User: A phenylalanine sits on a helix in the site I want to bind, on aspartyl/glutamyl-tRNA(Asn/Gln) amidotransferase subunit B from an Omnitrophica bacterium.

The target sequence, possibly a single domain, is: MAKDILVEMIETGKSPQEIVRQKGLSQISNSDEIEKIVDKVIEENTKSVSDFKNGKEKAIIFLVGQVMAKTKGKANPKMVNEVLRKKLSKGG

My starting 92-residue minibinder is: SNNMTSSEKDLEKIRKVLRKILRKKLKEIGLKGLIENAEKIADELKDSFFDMLKLSEFKGEDKERLKKIIKYILLYYINQFIIEQLKKAANQ

Predicted complex (target, then binder):
């Protein structure tokens, strides 16, 4: 139960969305935006990309991490992983 | 797809284990405490999650890079949990 925040919302009139924005909690959920960031990470990290394509499965974690670092933890890592695998598998 | 890749399994394990920890922390420090300390919590937990994922094959500089990557993945899931709790509070 998050009673401390409920009290703040009542006293200030702030919505959850306003608190999310003010506290910097906003997350990136737009697939087009994630795709652009992933494209840039692929371009910037050719060694990790080559390692993954050569069968080093764990190399994808470094690529996911680069997207996470570039977005300061705001990108959905599951979506990032899905986009990375799609692009690196089809890029043949 | 019904088949999970290694990276999908790792991300899901992080999410599930972290949520158990966050439920306890919510009771201990409240939602305001989680919001104010999200990055600190991620930083404090990165080493144990590195160990949990059995990434011991990575040494030296790669080990430290992976820990930073894990920190940002944790931060995403901490903030996701916070947003969920804010929405629940608004519905009460």
């Amino acid at each position: 139960m998050a009673k401390d925040i409920l009290v703040e919302m009542i006293e200030t009139g702030k919505s959850p969305q306003e608190i999310v924005r003010q506290k910097g909690l906003s997350q990136i959920s737009n697939s087009d935006e994630i795709e652009k960031i992933v494209d840039k990470v692929i371009e910037e990290n050719t060694k990790s990309v080559s390692d993954f394509k050569n069968g080093k499965e764990k190399a994808i974690i470094f690529l996911v991490g680069q997207v996470m670092a570039k977005t300061k933890g705001k990108a959905n890592p599951k979506m990032v992983n899905e986009v990375l695998r799609k692009k690196l598998s089809k890029g043949g | 797809s019904n088949n999970m890749t290694s990276s999908e399994k790792d991300l899901e394990k992080i999410r599930k284990v972290l949520r158990k920890i966050l439920r306890k922390k919510l009771k201990e420090i409240g939602l305001k405490g989680l919001i104010e300390n999200a990055e600190k919590i991620a930083d404090e937990l990165k080493d144990s999650f590195f160990d949990m994922l059995k990434l011991s094959e990575f040494k030296g500089e790669d080990k430290e890079r992976l820990k930073k990557i894990i920190k940002y993945i944790l931060l995403y899931y901490i903030n996701q949990f916070i947003i969920e709790q804010l929405k629940k509070a608004a519905n009460q």

How do they meet?

Reply: That phenylalanine, target F62, lies against binder F58, D62, R65, L66 and I69. The binder's third helix continues past target M68 and L25, its first helix meets target N81 and R85, and its second reaches target I5. All structures and binding outcomes here come from computation rather than measurement.

User: Binder L66, in the third helix, rests against target F62. Is complex formation favoured or disfavoured by L66A?

Reply: Strongly disfavoured, in the prediction. The mutant cannot be placed reliably on the target, so the starting design remains the running best. Alanine probably leaves a gap in the hydrophobic packing beside the ring.

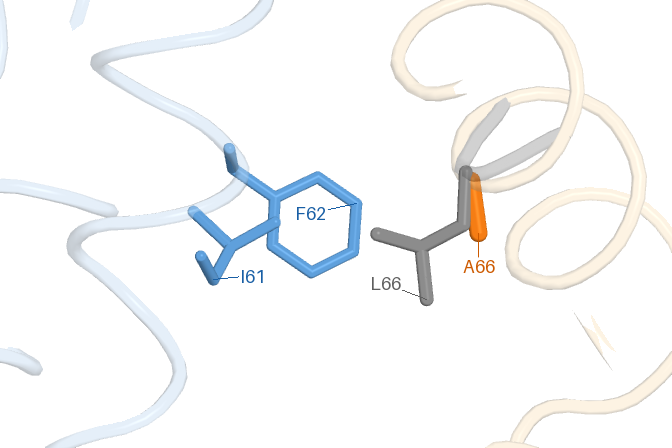
L66A laid onto the earlier pose near target I61 and F62, with the old side chain gray, the new one orange and target residues blue. Dashes in these pictures mark polar contacts in a single prediction; the text goes by what most predictions agree on, which may be fewer bonds.

User: Farther along that helix, N79 touches target L25. Should I expect N79R to boost binding?

Reply: Yes, a boost is predicted, and N79R joins the running best. Arginine keeps the contact with target L25 and hydrogen-bonds to the backbone of target K72. Its longer reach seems to outweigh the nearby positive charge of target K74.

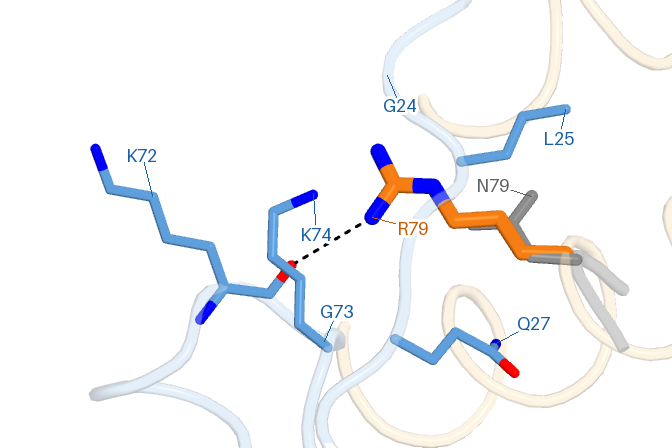
N79R with target L25, K72 and K74.

User: Second-helix K32 touches target D4 and shares a backbone hydrogen bond with it. Binder R65 and I69 meet target F62, and I69 also covers target G65. I need a binder at least as good as the running best. Does K32E/R65K/I69G clear that bar?

Reply: Yes, it is predicted to surpass it by far, and all three edits carry forward. Binder E32 lies against target A2, though near the like charge of target E8. Binder K65 stays on target F62 and gains a backbone hydrogen bond with target Q66, while binder G69 only grazes target G65 and M68. A salt bridge also appears between binder E36 and target K23. Less bulk at position 69 may let the helices settle together, but no edit can be credited separately.

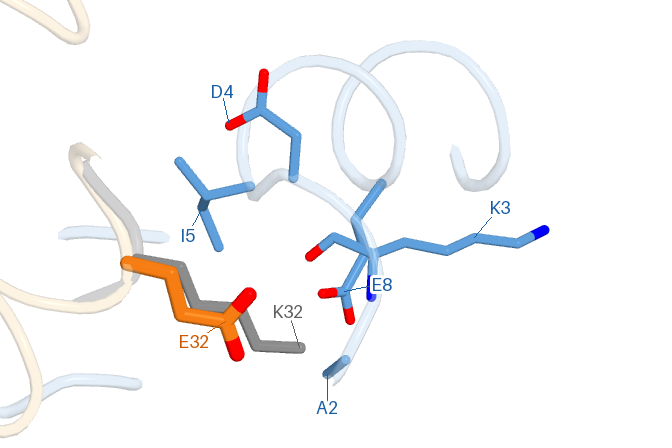
K32E with target A2, D4 and E8.

User: Second-helix I35 contacts target I5 and K23. In the third helix, L75 brushes target K72, and L86 meets target I5 and I19. Does I35E/L75P/L86M sacrifice binding strength?

Reply: Yes, much of the predicted strength is lost, and no dependable binding arrangement emerges. Proline may disrupt the helix, and glutamate puts charge against a hydrophobic patch, but the individual effects are unresolved.

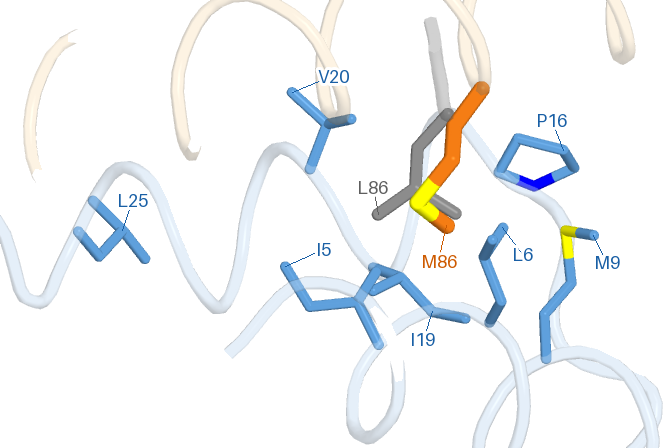
L86M with target I5, M9 and I19.

User: Binder K65 has its contact with target F62 and its backbone bond with target Q66. Does K65Y favour or disfavour the complex?

Reply: Neither; modelled formation is about the same, so lysine stays. Tyrosine preserves both interactions, suggesting that an aromatic ring adds little here.

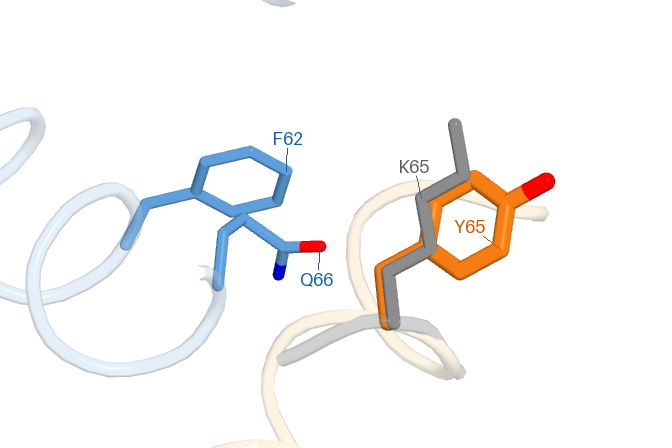
K65Y with target F62 and Q66.

User: Second-helix E36 forms the salt bridge with target K23. Should I expect a boost from E36L?

Reply: No, expect essentially no change, and the edit is not kept. Leucine makes no lasting target contact. The bridge may be worth little, as is common when water competes for the charges.

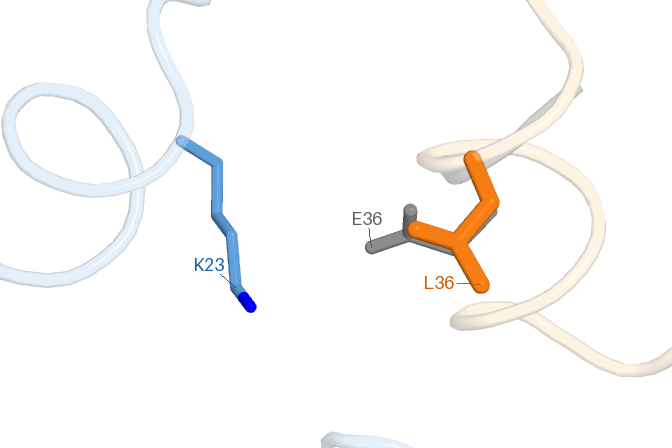
E36L with target K23.

User: Third-helix Y76 nestles among target Q27, M68 and G73 through P77, hydrogen-bonding to target N76. Binder K65 sits on target F62, and binder I82 skims target L25. Is K65S/Y76Q/I82Q at least as good as the running best?

Reply: No, it is predicted to fall far short, with no trustworthy placement. Replacing a broadly packed ring with polar glutamine is a plausible cause, although the other edits may contribute.

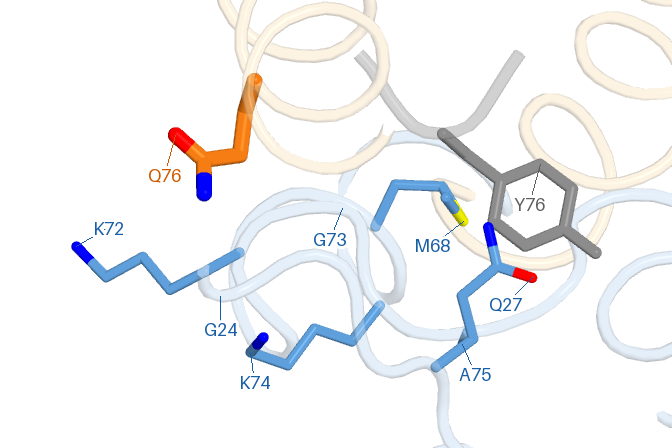
Y76Q laid onto the earlier pose near target Q27, M68 and A75.

User: Does Y76M alone, replacing that same ring and its hydrogen bond, sacrifice strength?

Reply: No, predicted strength is preserved, though the running best keeps tyrosine. Methionine contacts target Q27, M68, A75, N76 and P77 without the hydrogen bond. Filling this space with a large, mostly nonpolar side chain appears to matter more than the hydroxyl.

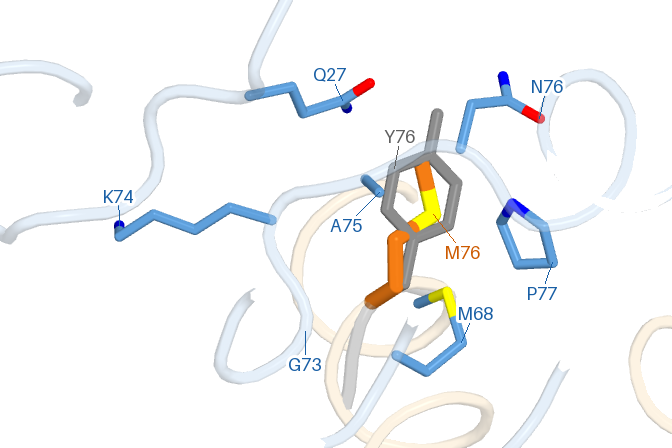
Y76M with target Q27, M68, N76 and P77.

User: First-helix S6 grazes target E57, K58 and R85, the binder's loop residue E57 grazes target K56 and K58, and binder K65 meets target F62 and Q66. Is the complex favoured or disfavoured by S6R/E57Q/K65Q?

Reply: Neither, by the prediction, and none is adopted. Binder Q57 settles against target K58, but R6 brings a like charge near that lysine. Binder Q65 retains target F62 without the backbone bond. These effects may be small or may cancel.

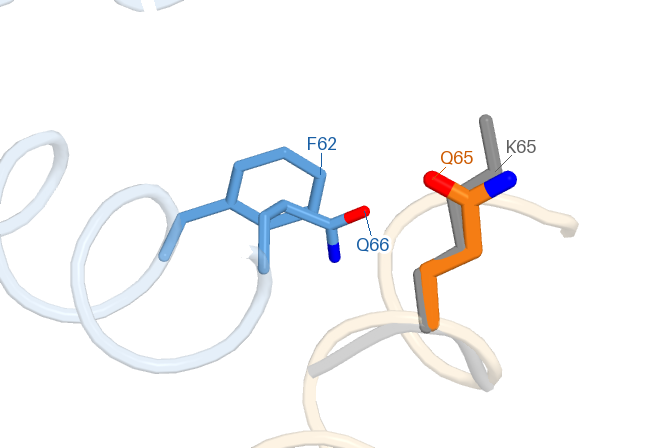
K65Q with target F62 and Q66.

User: Third-helix Y72 lies across target M68, A69, K72 and G73, and its neighbour I73 touches target M68. Changing them along with binder K65, should I expect K65N/Y72F/I73A to boost binding?

Reply: No, expect similar binding, so the running best stands. Binder F72 keeps the tyrosine's contacts, N65 still meets target F62, and A73 only skims target M68 and P77. The hydroxyl at binder position 72 looks dispensable, while new contacts elsewhere with target I61 may offset the smaller alanine.

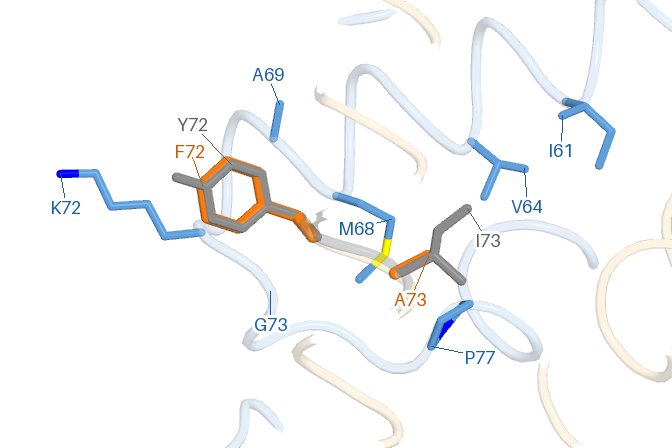
Y72F/I73A with target M68, A69, K72 and P77.

User: Binder F58, in a loop, leans on target K58 and F62. Binder S6 is peripheral, and binder E8 just reaches target N81. Does S6K/E8S/F58M hold level with the running best?

Reply: Yes, it is a predicted match, without replacing it. Binder M58 keeps target F62 but loses target K58, binder S8 hydrogen-bonds to target N81, and K6 stays peripheral. Methionine seems an adequate substitute for the ring, at least in this combination.

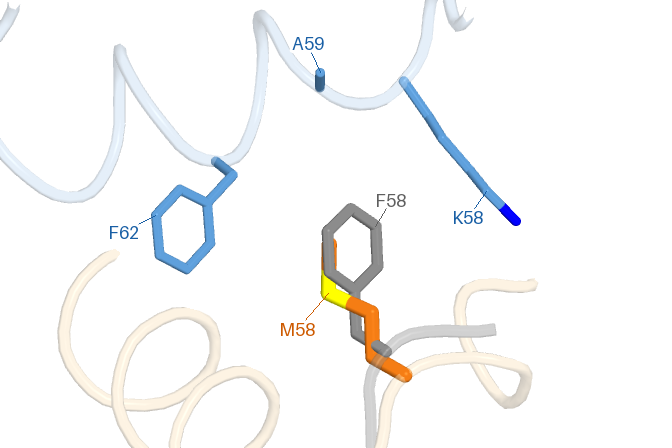
F58M with target K58, A59 and F62.

User: Binder E32 touches target A2, L66 touches target F62, and R79 spans target L25 and the K72 backbone. Does E32P/L66E/R79I sacrifice strength?

Reply: Yes, the predicted loss is large, and the mutant finds no convincing pose. A charge at binder position 66 could spoil the packing that alanine also seems to disturb. Proline in the second helix and the loss of arginine could add to the damage.

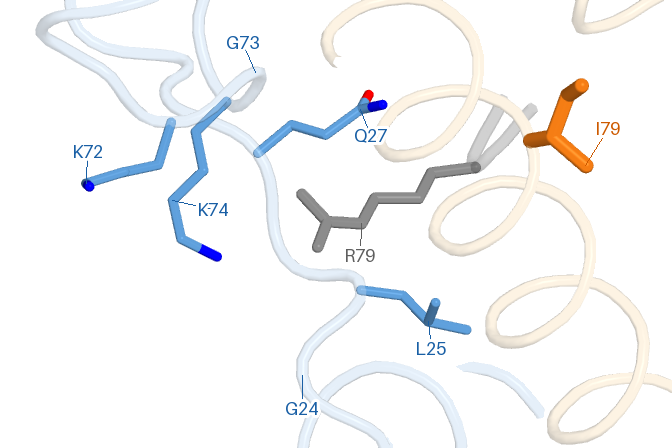
R79I laid onto the earlier pose near target L25, K72 and K74.

User: Back to the binder ring on target K58 and F62: does F58A favour or disfavour complex formation?

Reply: It is computed to disfavour it heavily. Alanine has no stable target contact, and binder T5 and S7 lose hydrogen bonds to target R85 and N81, respectively. A bulky loop residue may therefore help position the binder as well as cover target F62.

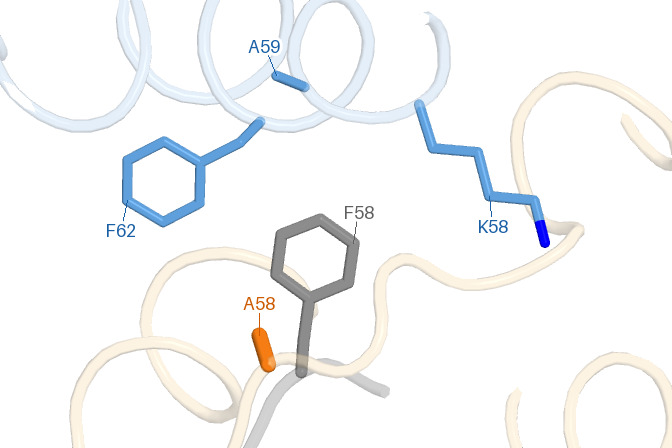
F58A with target K58, A59 and F62.

User: Binder S6 sits at the rim, third-helix D62 meets target F62, and R79 bonds to the target K72 backbone. Should S6Y/D62V/R79Q boost binding?

Reply: No, expect a decline. Binder Y6 contacts target E57 and V62 stays on target F62, but binder F58 loses that ring. Binder Q79 keeps target L25 without the backbone bond. Either loss could contribute.

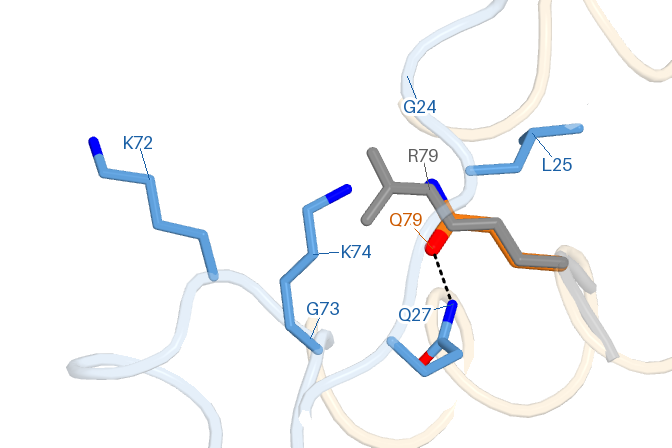
R79Q with target L25, K72 and K74.

User: Binder T5, in a loop, touches and hydrogen-bonds to target R85. Binder F58 covers target K58 and F62, and R79 reaches target L25 and K72. Does T5S/F58Y/R79N measure up to the running best?

Reply: No, it falls far short in the prediction. Binder S5 lets go of the target, Y58 retains only target F62, and N79 only target L25. The losses may accumulate, but the contacts do not single out a cause.

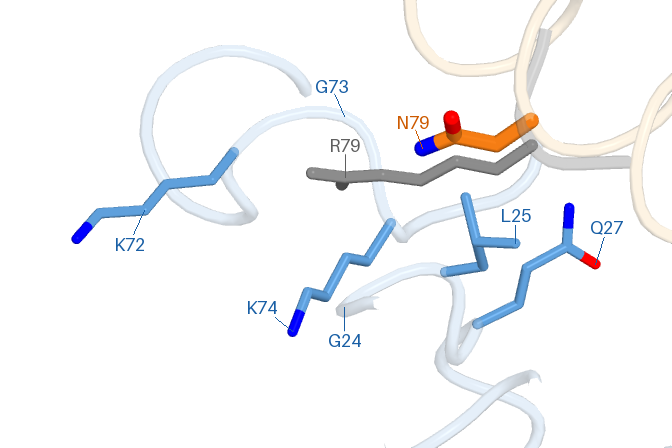
R79N with target L25, K72 and K74.

User: Third-helix K68 rests on target A69. Does K68M cost binding strength?

Reply: No, modelled strength is preserved, and lysine stays. Methionine hardly reaches target A69, which suggests that this contact contributes little.

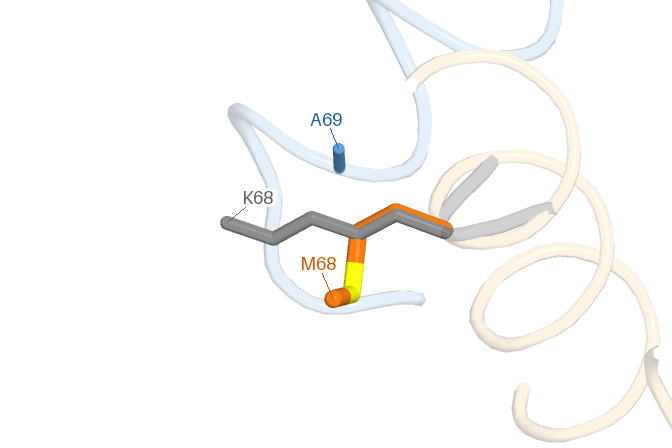
K68M with target A69.

User: Binder A89, near the third helix's end, touches target L6, while K65 meets target F62 and Q66, and R79 meets target L25 and K72. Is the complex favoured or disfavoured by K65R/R79N/A89L?

Reply: Neither; predicted formation is about the same, and the edits are not kept. Binder N79 again lacks the backbone bond, but R65 adds hydrogen bonds to target N45 and Q66, and L89 meets target I5. These gains may compensate, so arginine at position 79 seems helpful without being essential.

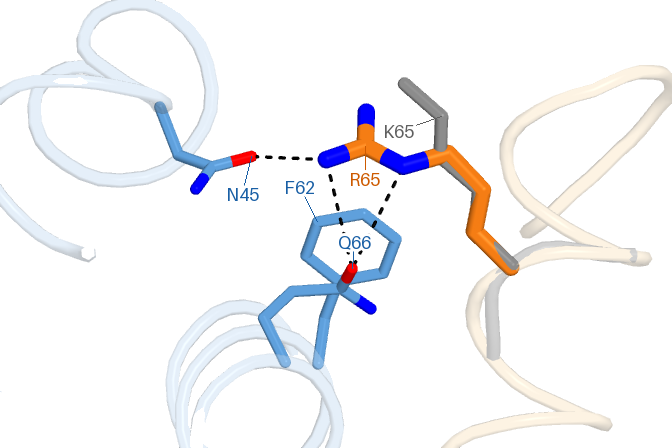
K65R with target N45, F62 and Q66.

User: Beside the peripheral S6, binder S7 hydrogen-bonds to target N81 and R85. Binder G69 grazes target G65 and M68. Should I expect S6Y/S7W/G69L to boost binding?

Reply: No, a decline is predicted. Binder Y6 contacts target K58, W7 contacts target I61 and N81, and L69 contacts target I61, V64 and G65. However, the hydrogen bonds from binder S7 and T5 disappear, as does a salt bridge from binder D10 to target K58. The added bulk may displace these polar contacts, though no single edit can be blamed.

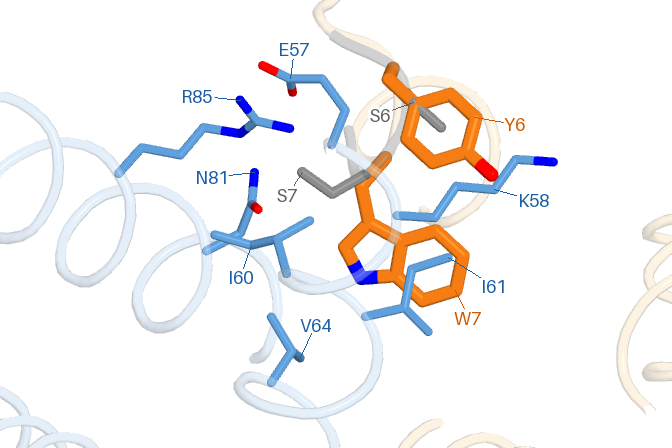
S6Y/S7W with target K58, I61, N81 and R85.

User: Which design comes out best overall?

Reply: The one carrying K32E/R65K/I69G/N79R, which is predicted to bind far better than the start and has a confidently modelled interface.

Its sequence is: SNNMTSSEKDLEKIRKVLRKILRKKLKEIGLEGLIENAEKIADELKDSFFDMLKLSEFKGEDKEKLKKGIKYILLYYIRQFIIEQLKKAANQ

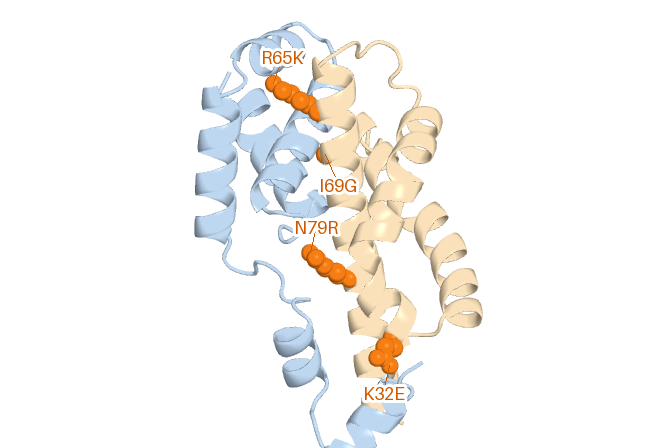
The whole final complex, with the target pale blue, the binder pale orange and side chains that differ from the start as orange spheres.

User: What does this target want from a binder?

Reply: The predictions favour substantial hydrophobic side chains around target F62: leucine at binder position 66 and phenylalanine, or possibly methionine, at 58. They also favour a large side chain at binder position 76, where tyrosine and methionine do about equally well, and arginine at 79 to reach the target K72 backbone. Glycine at binder position 69 and small hydrogen-bonding residues at 5 and 7 look useful, though that evidence comes from combined edits. Binder position 65 accepts varied side chains, and 36, 68 and 72 tolerate the replacements tried.

Avoid trimming binder positions 58 or 66 to alanine. With less certainty, the predictions also argue against proline in the helices, charge at binder positions 35 and 66, glutamine at 76, and bulky residues placed together at 7 and 69.